# Substitutions in a minibinder against ribosomal protein uS8

The target is the bacterial small ribosomal subunit protein uS8.

Target sequence: MAQRNSSNKKSKLTRTKRPRLGTPAVSDPIADMLTRIRNAAMAKHLEVNVPVSKMKTEIASILLREGYIRGFQLVDRGRQLRIRLKYDSRRQPAISGLKRVSRPGRRVYARHEELPRVLGGLGVAILSTSQGVVTAKDATHKGIGGELVGYIW

Starting binder sequence: MKRVRLRVRLSEPGDWVILPVKVDDETIYVLVELSADGKAVVTSSSNKDYKFIVIINGKEVEVQ

Predicted structure:
């Protein structure tokens, strides 16, 4: 099953657009994702679903690579991203905390040399850059800055 | 290093798709984006060191 983003085509056809009604609007989908993950981890759930997006998939890939989750997959005909949470032998979540930093209406940007270390370098800062969503370590290695999405520890 | 072929249709720079791919005895999920320079950006649900070969609209493209 594949998820496609066709929104790029619509710019020429938006003559009759209206605000969408129905499902609740989420003003900060990334904050929503992080909150759902934190709540699910605190409740000791095995998994949590979030509505799929490119950026959420990129964040999930970082969480997997950095050892914070067990994996992720598409479910619900490609509409939901299922994130499998990771716990130690004492049932404590691998994710100790998550913090949203940059928000719609209050964006935060940083150069690679300005990126703070989380918990003495034990955590991860996530950036959205012209080269995609990366960690602060990756951004430093590449010599690029970006929008500071958040921290995970 | 196992090679994994991905065939997708993407019309405009910035277009993307996430597709399931069966590799070895598992299904992984791969995000493919067509970048402005005509290359592919690939994000995977697997930590394994796969080499992704990306075909967009029938043409193999360079992976960033």
């Amino acid at each position: 099953m594949a998820q496609r983003n066709s929104s790029n085509k619509k710019s020429k056809l938006t003559r009759t657009k209206r605000p969408r009604l129905g499902t609740p609007a989420v003003s900060d989908p990334i904050a929503d994702m992080l909150t759902r993950i934190r709540n699910a981890a605190m409740a000791k759930h095995l998994e949590v679903n979030v509505p799929v997006s490119k950026m959420k998939t990129e964040i999930a890939s970082i969480l997997l690579r950095e050892g914070y989750i067990r994996g992720f997959q598409l479910v619900d005909r490609g509409r939901q991203l299922r994130i499998r949470l990771k716990y130690d032998s004492r049932r404590q979540p691998a994710i100790s905390g998550l913090k949203r930093v940059s928000r719609p209406g209050r964006r935060v940007y940083a150069r690679h040399e300005e990126l703070p270390r989380v918990l003495g370098g034990l955590g991860v800062a996530i950036l959205s850059t012209s080269q995609g969503v990366v960690t602060a370590k990756d951004a430093t290695h590449k010599g690029i800055g970006g929008e500071l999405v958040g921290y995970i520890w | 290093m196992k090679r994994v072929r991905l065939r997708v249709r993407l019309s405009e720079p910035g277009d993307w798709v996430i597709l399931p791919v069966k590799v070895d005895d598992e299904t992984i999920y791969v995000l493919v984006e067509l970048s402005a320079d005509g290359k592919a950006v690939v994000t995977s649900s697997s930590n394994k060191d796969y080499k992704f070969i990306v075909i967009i609209n029938g043409k193999e493209v360079e992976v960033q």

All structures and binding outcomes here are computed predictions, not measurements.

## Candidate 1

Does p.Glu12Leu with p.Glu33Asn make this design a better binder?

Result: No, it is predicted to be a worse one.

Binder Glu12, in a loop, has no lasting target contact, while Glu33, on strand 3, forms a salt bridge with target Lys54. The candidate has no reliably modelled position on the target. Neutral asparagine cannot keep the salt bridge, a plausible cause, although the two substitutions are not separated here.

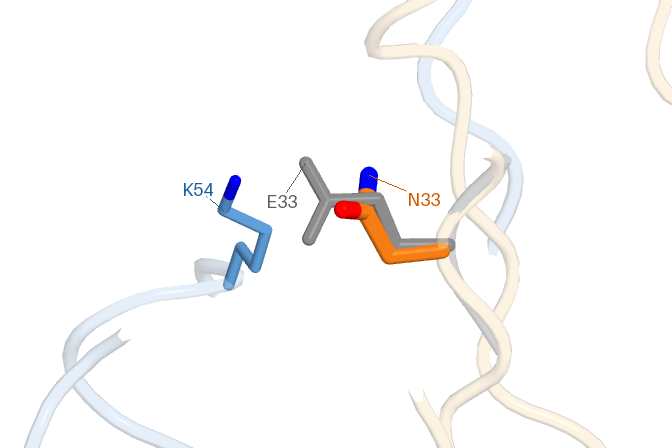
The p.Glu33Asn variant overlaid on the earlier pose, with the old side chain gray, the new one orange and target Lys54 blue. Here and below, any dashes link polar atoms that lie close in one sampled model; the text goes by what most predictions agree on, which may be fewer bonds.

## Candidate 2

Does the p.Arg7Glu variant bind the target less or more avidly than the running best?

Result: Less avidly, according to the prediction.

Binder Arg7, on strand 1, makes no consistent contact with the target, yet glutamate here leaves the binder's placement uncertain. The charge reverses, but no lost contact explains the decline.

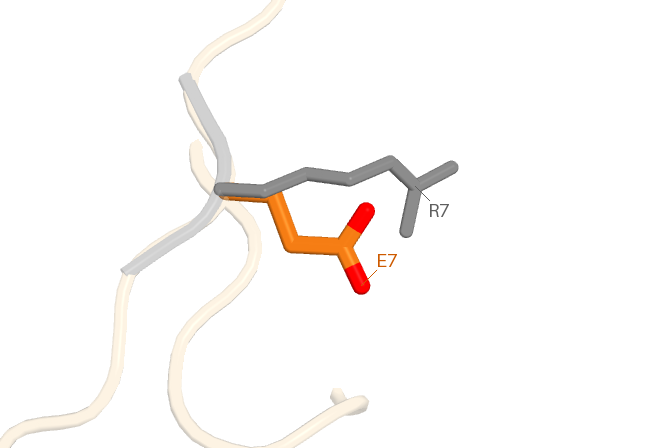
The p.Arg7Glu variant overlaid on the earlier pose, with no target residue near enough to draw.

## Candidate 3

How does p.Trp16Asp look for binding?

Result: Poor; predicted binding deteriorates.

Binder Trp16, on strand 2, rests against target Asn5, Ser53 and Lys54, and shares a backbone hydrogen bond with Asn5. With aspartate, no dependable binding arrangement emerges. A short, charged side chain probably cannot cover the surface that the broad indole ring does.

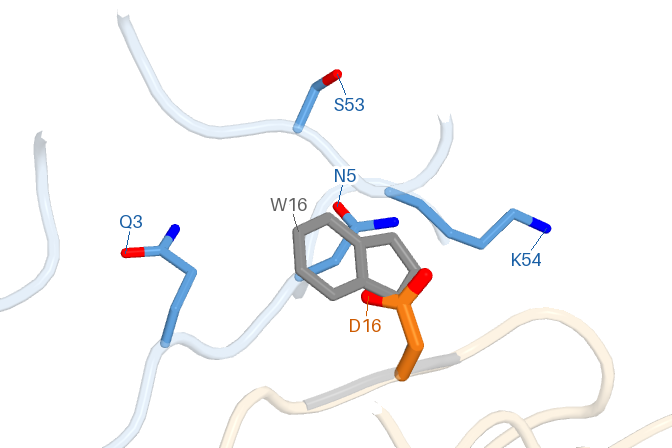
The p.Trp16Asp variant overlaid on the earlier pose, beside target Gln3, Asn5, Ser53 and Lys54.

## Candidate 4

Does binding survive p.Val17Lys intact?

Result: Yes, and it is predicted to improve.

Binder Val17, on strand 2, lies against target Ala2, Gln3 and Arg4. Lysine keeps no regular target contact, and the binder shifts position. Letting go of the target's N-terminal end may allow a better fit elsewhere, though the contacts do not establish this. The candidate becomes the running best.

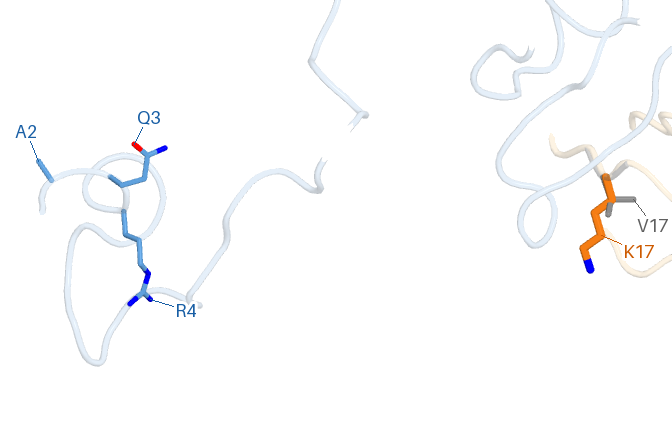
The p.Val17Lys site with target Ala2, Gln3 and Arg4.

## Candidate 5

What does p.Trp16Asp with p.Ser46Met do to the binder's affinity for the target?

Result: It lowers the predicted affinity sharply.

In the running best, binder Trp16 leans on target Ser53 and Lys54, while binder Ser46, in a loop, grazes target Leu64. The candidate cannot be placed with confidence. Losing tryptophan is a likely cause, given candidate 3, but the bulkier methionine may also contribute.

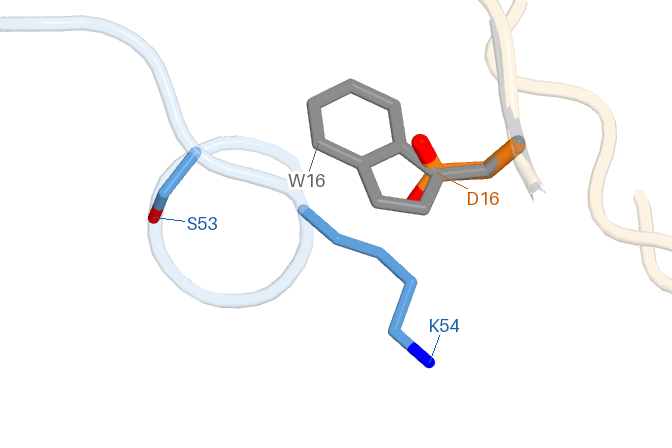
The p.Trp16Asp site overlaid on the earlier pose, beside target Ser53 and Lys54.

## Candidate 6

Does binding rise after p.Arg7Glu, now that the binder carries Lys17?

Result: No, predicted binding falls steeply.

Binder Arg7 still has no steady partner on the target, and the glutamate variant again lacks a reliable placement. Longer-range electrostatics or an effect on the binder's own fold could be involved; the contacts give no answer.

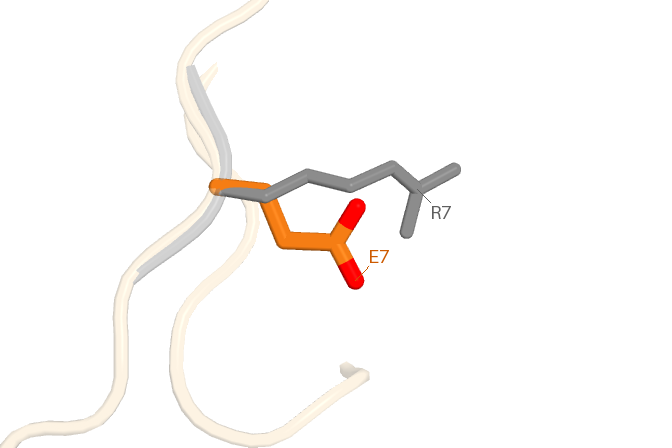
The p.Arg7Glu variant superimposed on the earlier pose, with no target residue in drawing range.

## Candidate 7

Does p.Val41Lys make this design a better binder?

Result: Yes, it is predicted to be a far better one.

Binder Val41, on strand 4, has no lasting target contact. The longer lysine just reaches Gln131 and Gly132 in a target loop. The binder shifts, and its Ser44 loses a backbone hydrogen bond to target Ser61. Lysine's flexible, charged tip may suit that polar loop, but such light contact hardly explains so large a gain, and the repositioning may matter. Lys41 joins Lys17 in the running best.

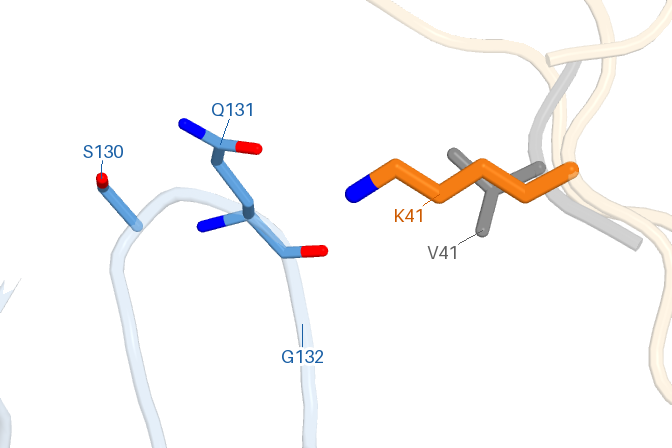
The p.Val41Lys site with target Ser130, Gln131 and Gly132.

## Candidate 8

Does the p.Asn47Val variant bind less or more avidly than the running best?

Result: It is expected to bind less avidly.

Binder Asn47, in a loop, sits against Leu64 of a target helix and hydrogen-bonds to its backbone. Valine still sits against Leu64, but the bond disappears and the binder moves. Nonpolar contact alone seems unable to replace what the amide provides.

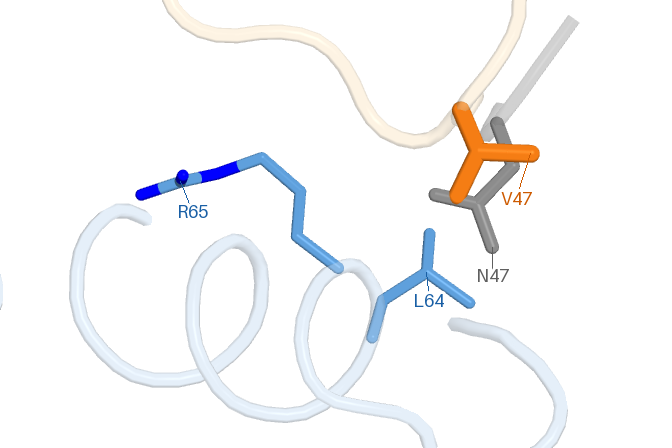
The p.Asn47Val site with target Leu64 and Arg65.

## Candidate 9

How does p.Trp16Phe look for binding?

Result: Very poor; modelled binding deteriorates greatly.

Binder Trp16 covers target Ser53 and Lys54, whereas phenylalanine yields no trustworthy arrangement of the complex. An aromatic ring alone appears insufficient. Like aspartate, phenylalanine lacks the size and shape of the indole.

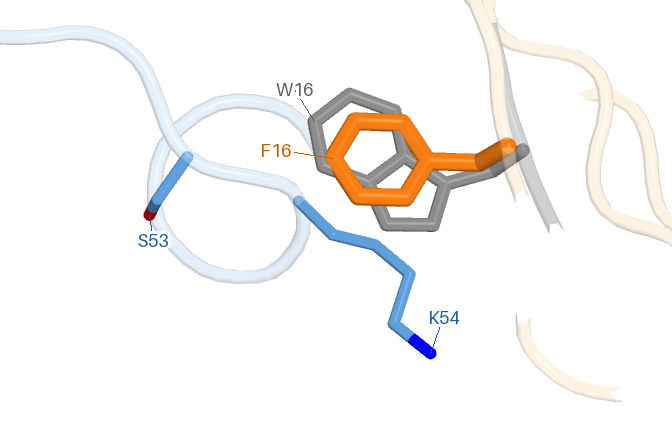
The p.Trp16Phe site with target Ser53 and Lys54.

## Candidate 10

Does binding survive p.Glu33Met intact?

Result: No, it is predicted to weaken severely.

Binder Glu33 lies along target Lys54 and pairs with its charge, despite the like charge of target Glu58 nearby. Methionine removes both attraction and repulsion, and the binder's position becomes uncertain. The salt bridge appears to outweigh the repulsion, which also fits candidate 1.

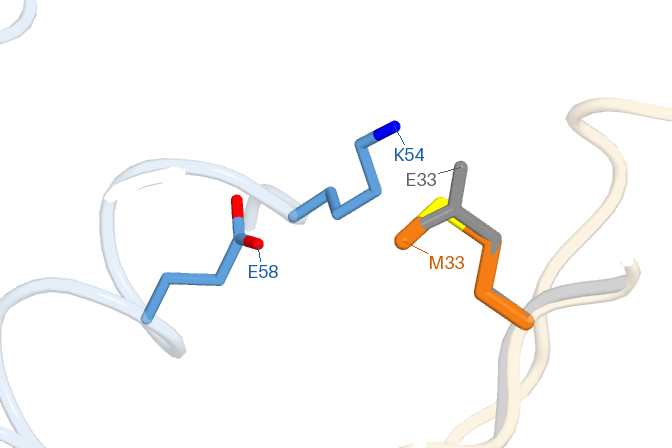
The p.Glu33Met variant overlaid on the earlier pose, beside target Lys54 and Glu58.

## Candidate 11

What does p.Asn47Asp do to the binder's affinity?

Result: It greatly lowers the computed affinity.

Binder Asn47 hydrogen-bonds to the backbone of target Leu64, but aspartate only brushes that residue. Binder Ser44 regains its backbone bond to target Ser61 without rescuing the outcome. Like valine, aspartate has no side-chain hydrogen bond donor, and its charge may also repel a backbone carbonyl, which would explain the larger loss.

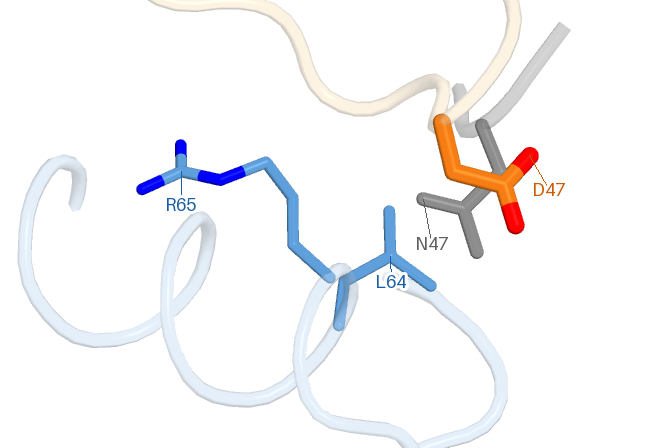
The p.Asn47Asp site with target Leu64 and Arg65.

## Candidate 12

Does binding rise after p.Ser44Thr?

Result: Yes, predicted binding rises.

Binder Ser44, on strand 4, only skims target Ser61, Leu64 and Phe72. Thr44 makes a backbone hydrogen bond to Ser61, and neighbouring binder Thr43 settles against target Glu58. Threonine's branched side chain favors strand geometry and may steady this stretch against the target helix. Thr44 is carried forward in the running best.

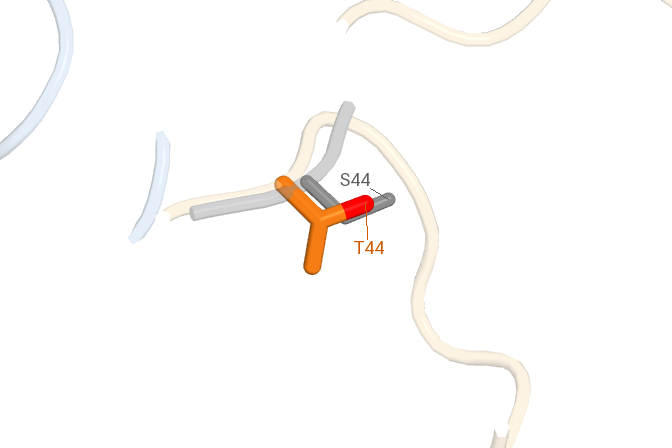
The p.Ser44Thr site, with no target residue close enough to draw.

## Candidate 13

Does p.Leu31Arg make this design a better binder?

Result: No, the prediction is for a far worse one.

Binder Leu31, on strand 3, nestles against Lys54 and Thr57 of the target helix. With arginine, no convincing placement is found. Leucine probably suits the nonpolar parts of those side chains, whereas arginine adds length and a positive charge beside Lys54.

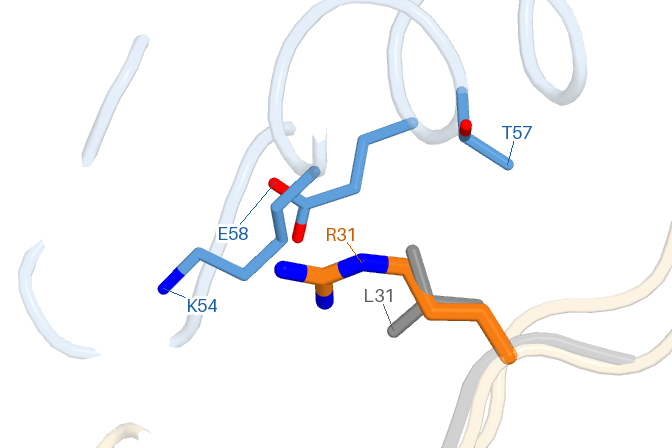
The p.Leu31Arg variant overlaid on the earlier pose, beside target Lys54, Thr57 and Glu58.

## Candidate 14

Does the variant with p.Leu31Trp and p.Lys41Leu bind less or more avidly than the running best?

Result: Far less avidly, as modelled.

Binder Leu31 fits against target Lys54 and Thr57, and binder Lys41 lightly meets target Gln131 and Gly132. With both replaced, the complex is poorly defined. Tryptophan may crowd the helix, and leucine may undo the benefit of Lys41, but neither can be singled out.

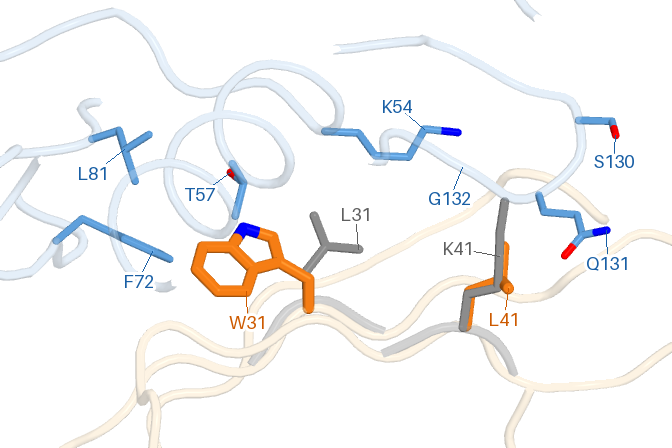
The p.Leu31Trp and p.Lys41Leu sites overlaid on the earlier pose, with target residues including Lys54, Thr57, Gln131 and Gly132.

## Candidate 15

How does p.Arg7Glu look for binding, with Lys41 and Thr44 now in the binder?

Result: Very poor; predicted binding deteriorates sharply.

Neither arginine nor glutamate at binder position 7 keeps a contact with the target, so the contacts leave this loss unexplained.

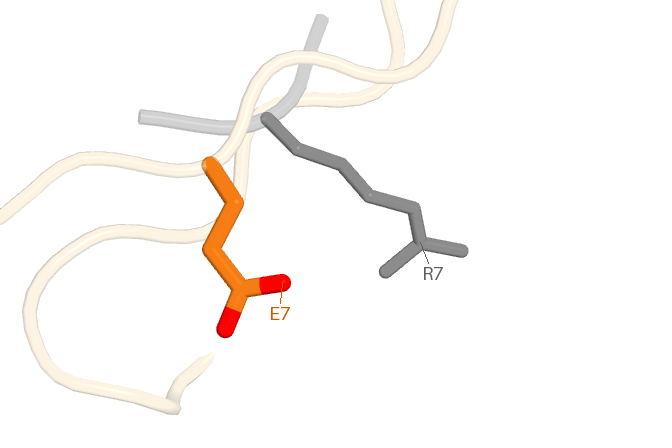
The p.Arg7Glu site, with no target residue near enough to show.

## Candidate 16

Does binding survive p.Pro20Lys intact?

Result: Yes, predicted binding stays about the same.

Binder Pro20, on strand 2, has no regular target contact in the running best. Lysine lies against target Met1, and the binder shifts. A contact with the probably mobile tip of the target chain may be worth little. The running best is unchanged.

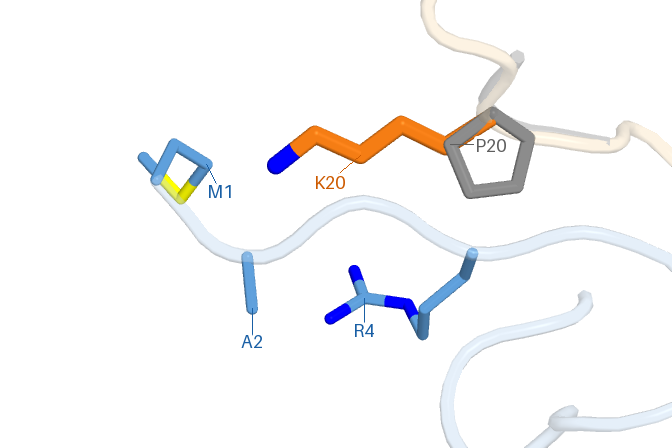
The p.Pro20Lys site, with the old binder overlaid on the new pose beside target Met1, Ala2 and Arg4.

## Candidate 17

What does p.Lys41Asn with p.Thr44Gln do to the binder's affinity?

Result: It lowers the expected affinity.

Binder Asn41 gives up lysine's light contact with target Gln131 and Gly132. Binder Gln44 keeps the backbone hydrogen bond to target Ser61, but binder Thr43 no longer rests on target Glu58. Shorter reach at position 41, lost branching at position 44, or both could be responsible.

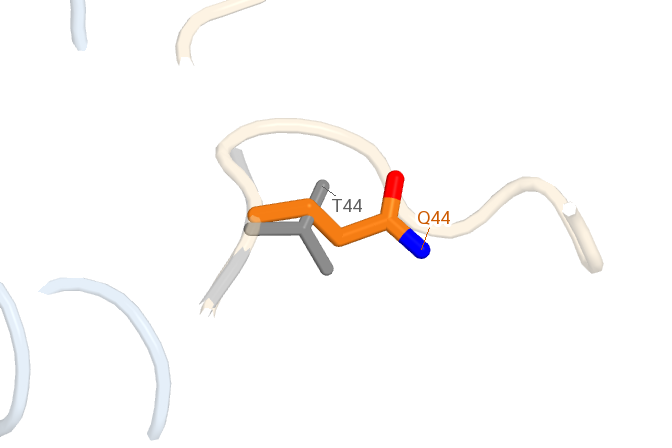
The p.Thr44Gln site, with no target residue in drawing range.

## Candidate 18

Does binding rise after p.Arg7Glu and p.Pro20Lys together?

Result: Yes, computed binding rises.

Binder Glu7, like the arginine it replaces, has no lasting target contact. Binder Lys20 grazes target Lys9 and Lys10, where proline had no steady partner, and the binder shifts. On the same running best, p.Arg7Glu alone is far worse and p.Pro20Lys alone is neutral, so the gain belongs to the pair. Their opposing charge changes may balance, but the contacts do not explain the result. Both are carried forward.

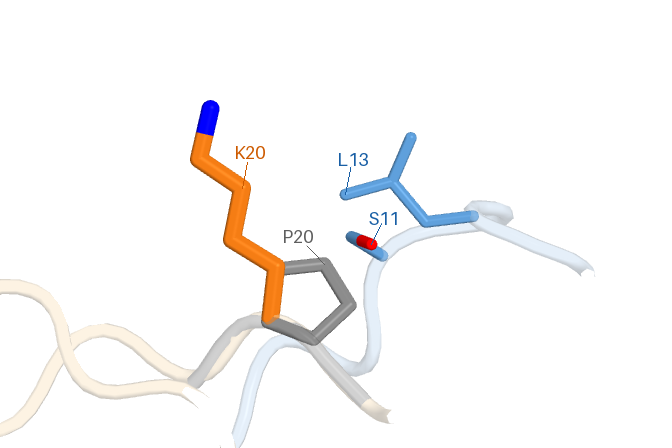
The p.Pro20Lys site, with the old binder overlaid on the new pose beside target Ser11 and Leu13.

## The overall best design

Candidate 18 ranks highest and is predicted to bind far better than the start, with a confidently modelled interface. It carries p.Arg7Glu, p.Val17Lys, p.Pro20Lys, p.Val41Lys and p.Ser44Thr.

Final binder sequence: MKRVRLEVRLSEPGDWKILKVKVDDETIYVLVELSADGKAKVTTSSNKDYKFIVIINGKEVEVQ

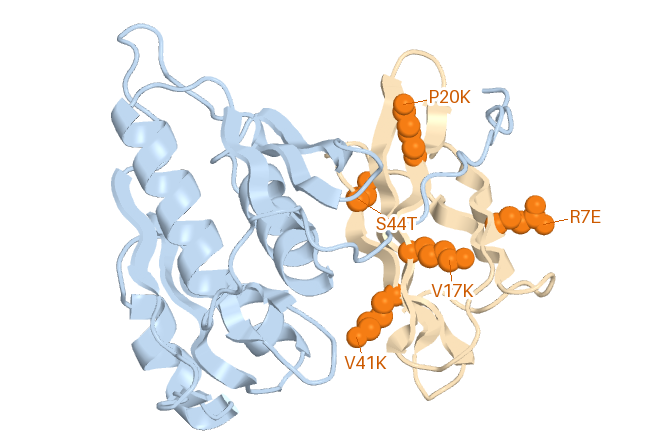
The whole final complex, with the target pale blue, the binder pale orange and side chains that differ from the start as orange spheres.

## What this target wants from a binder

The predictions favor a binder sheet laid against the target helix that includes Lys54 and Leu64. Around target Lys54, they favor a broad indole at binder position 16, a medium-sized nonpolar leucine at 31 and an acidic glutamate at 33. Farther along, they favor threonine at 44, whose backbone bonds to target Ser61 while binder Thr43 meets target Glu58, and asparagine's neutral amide at 47 beside target Leu64.

Other binder residues complete the interface, though no substitution tests them: nonpolar Ile18 against target Thr57 and Leu74, aromatic Tyr29 against target Gln73 and Leu74, and small Ser45 against target Phe72.

Outside this core, the predictions favor lysine at binder positions 17 and 41, and Glu7 only in company with Lys20. These changes come with shifts in the binder's position and little direct contact, so their value may depend on the rest of the design.

The predictions argue against shrinking binder Trp16, putting arginine at 31, neutralizing Glu33, replacing Asn47 with valine or aspartate, or reversing the charge at position 7 alone.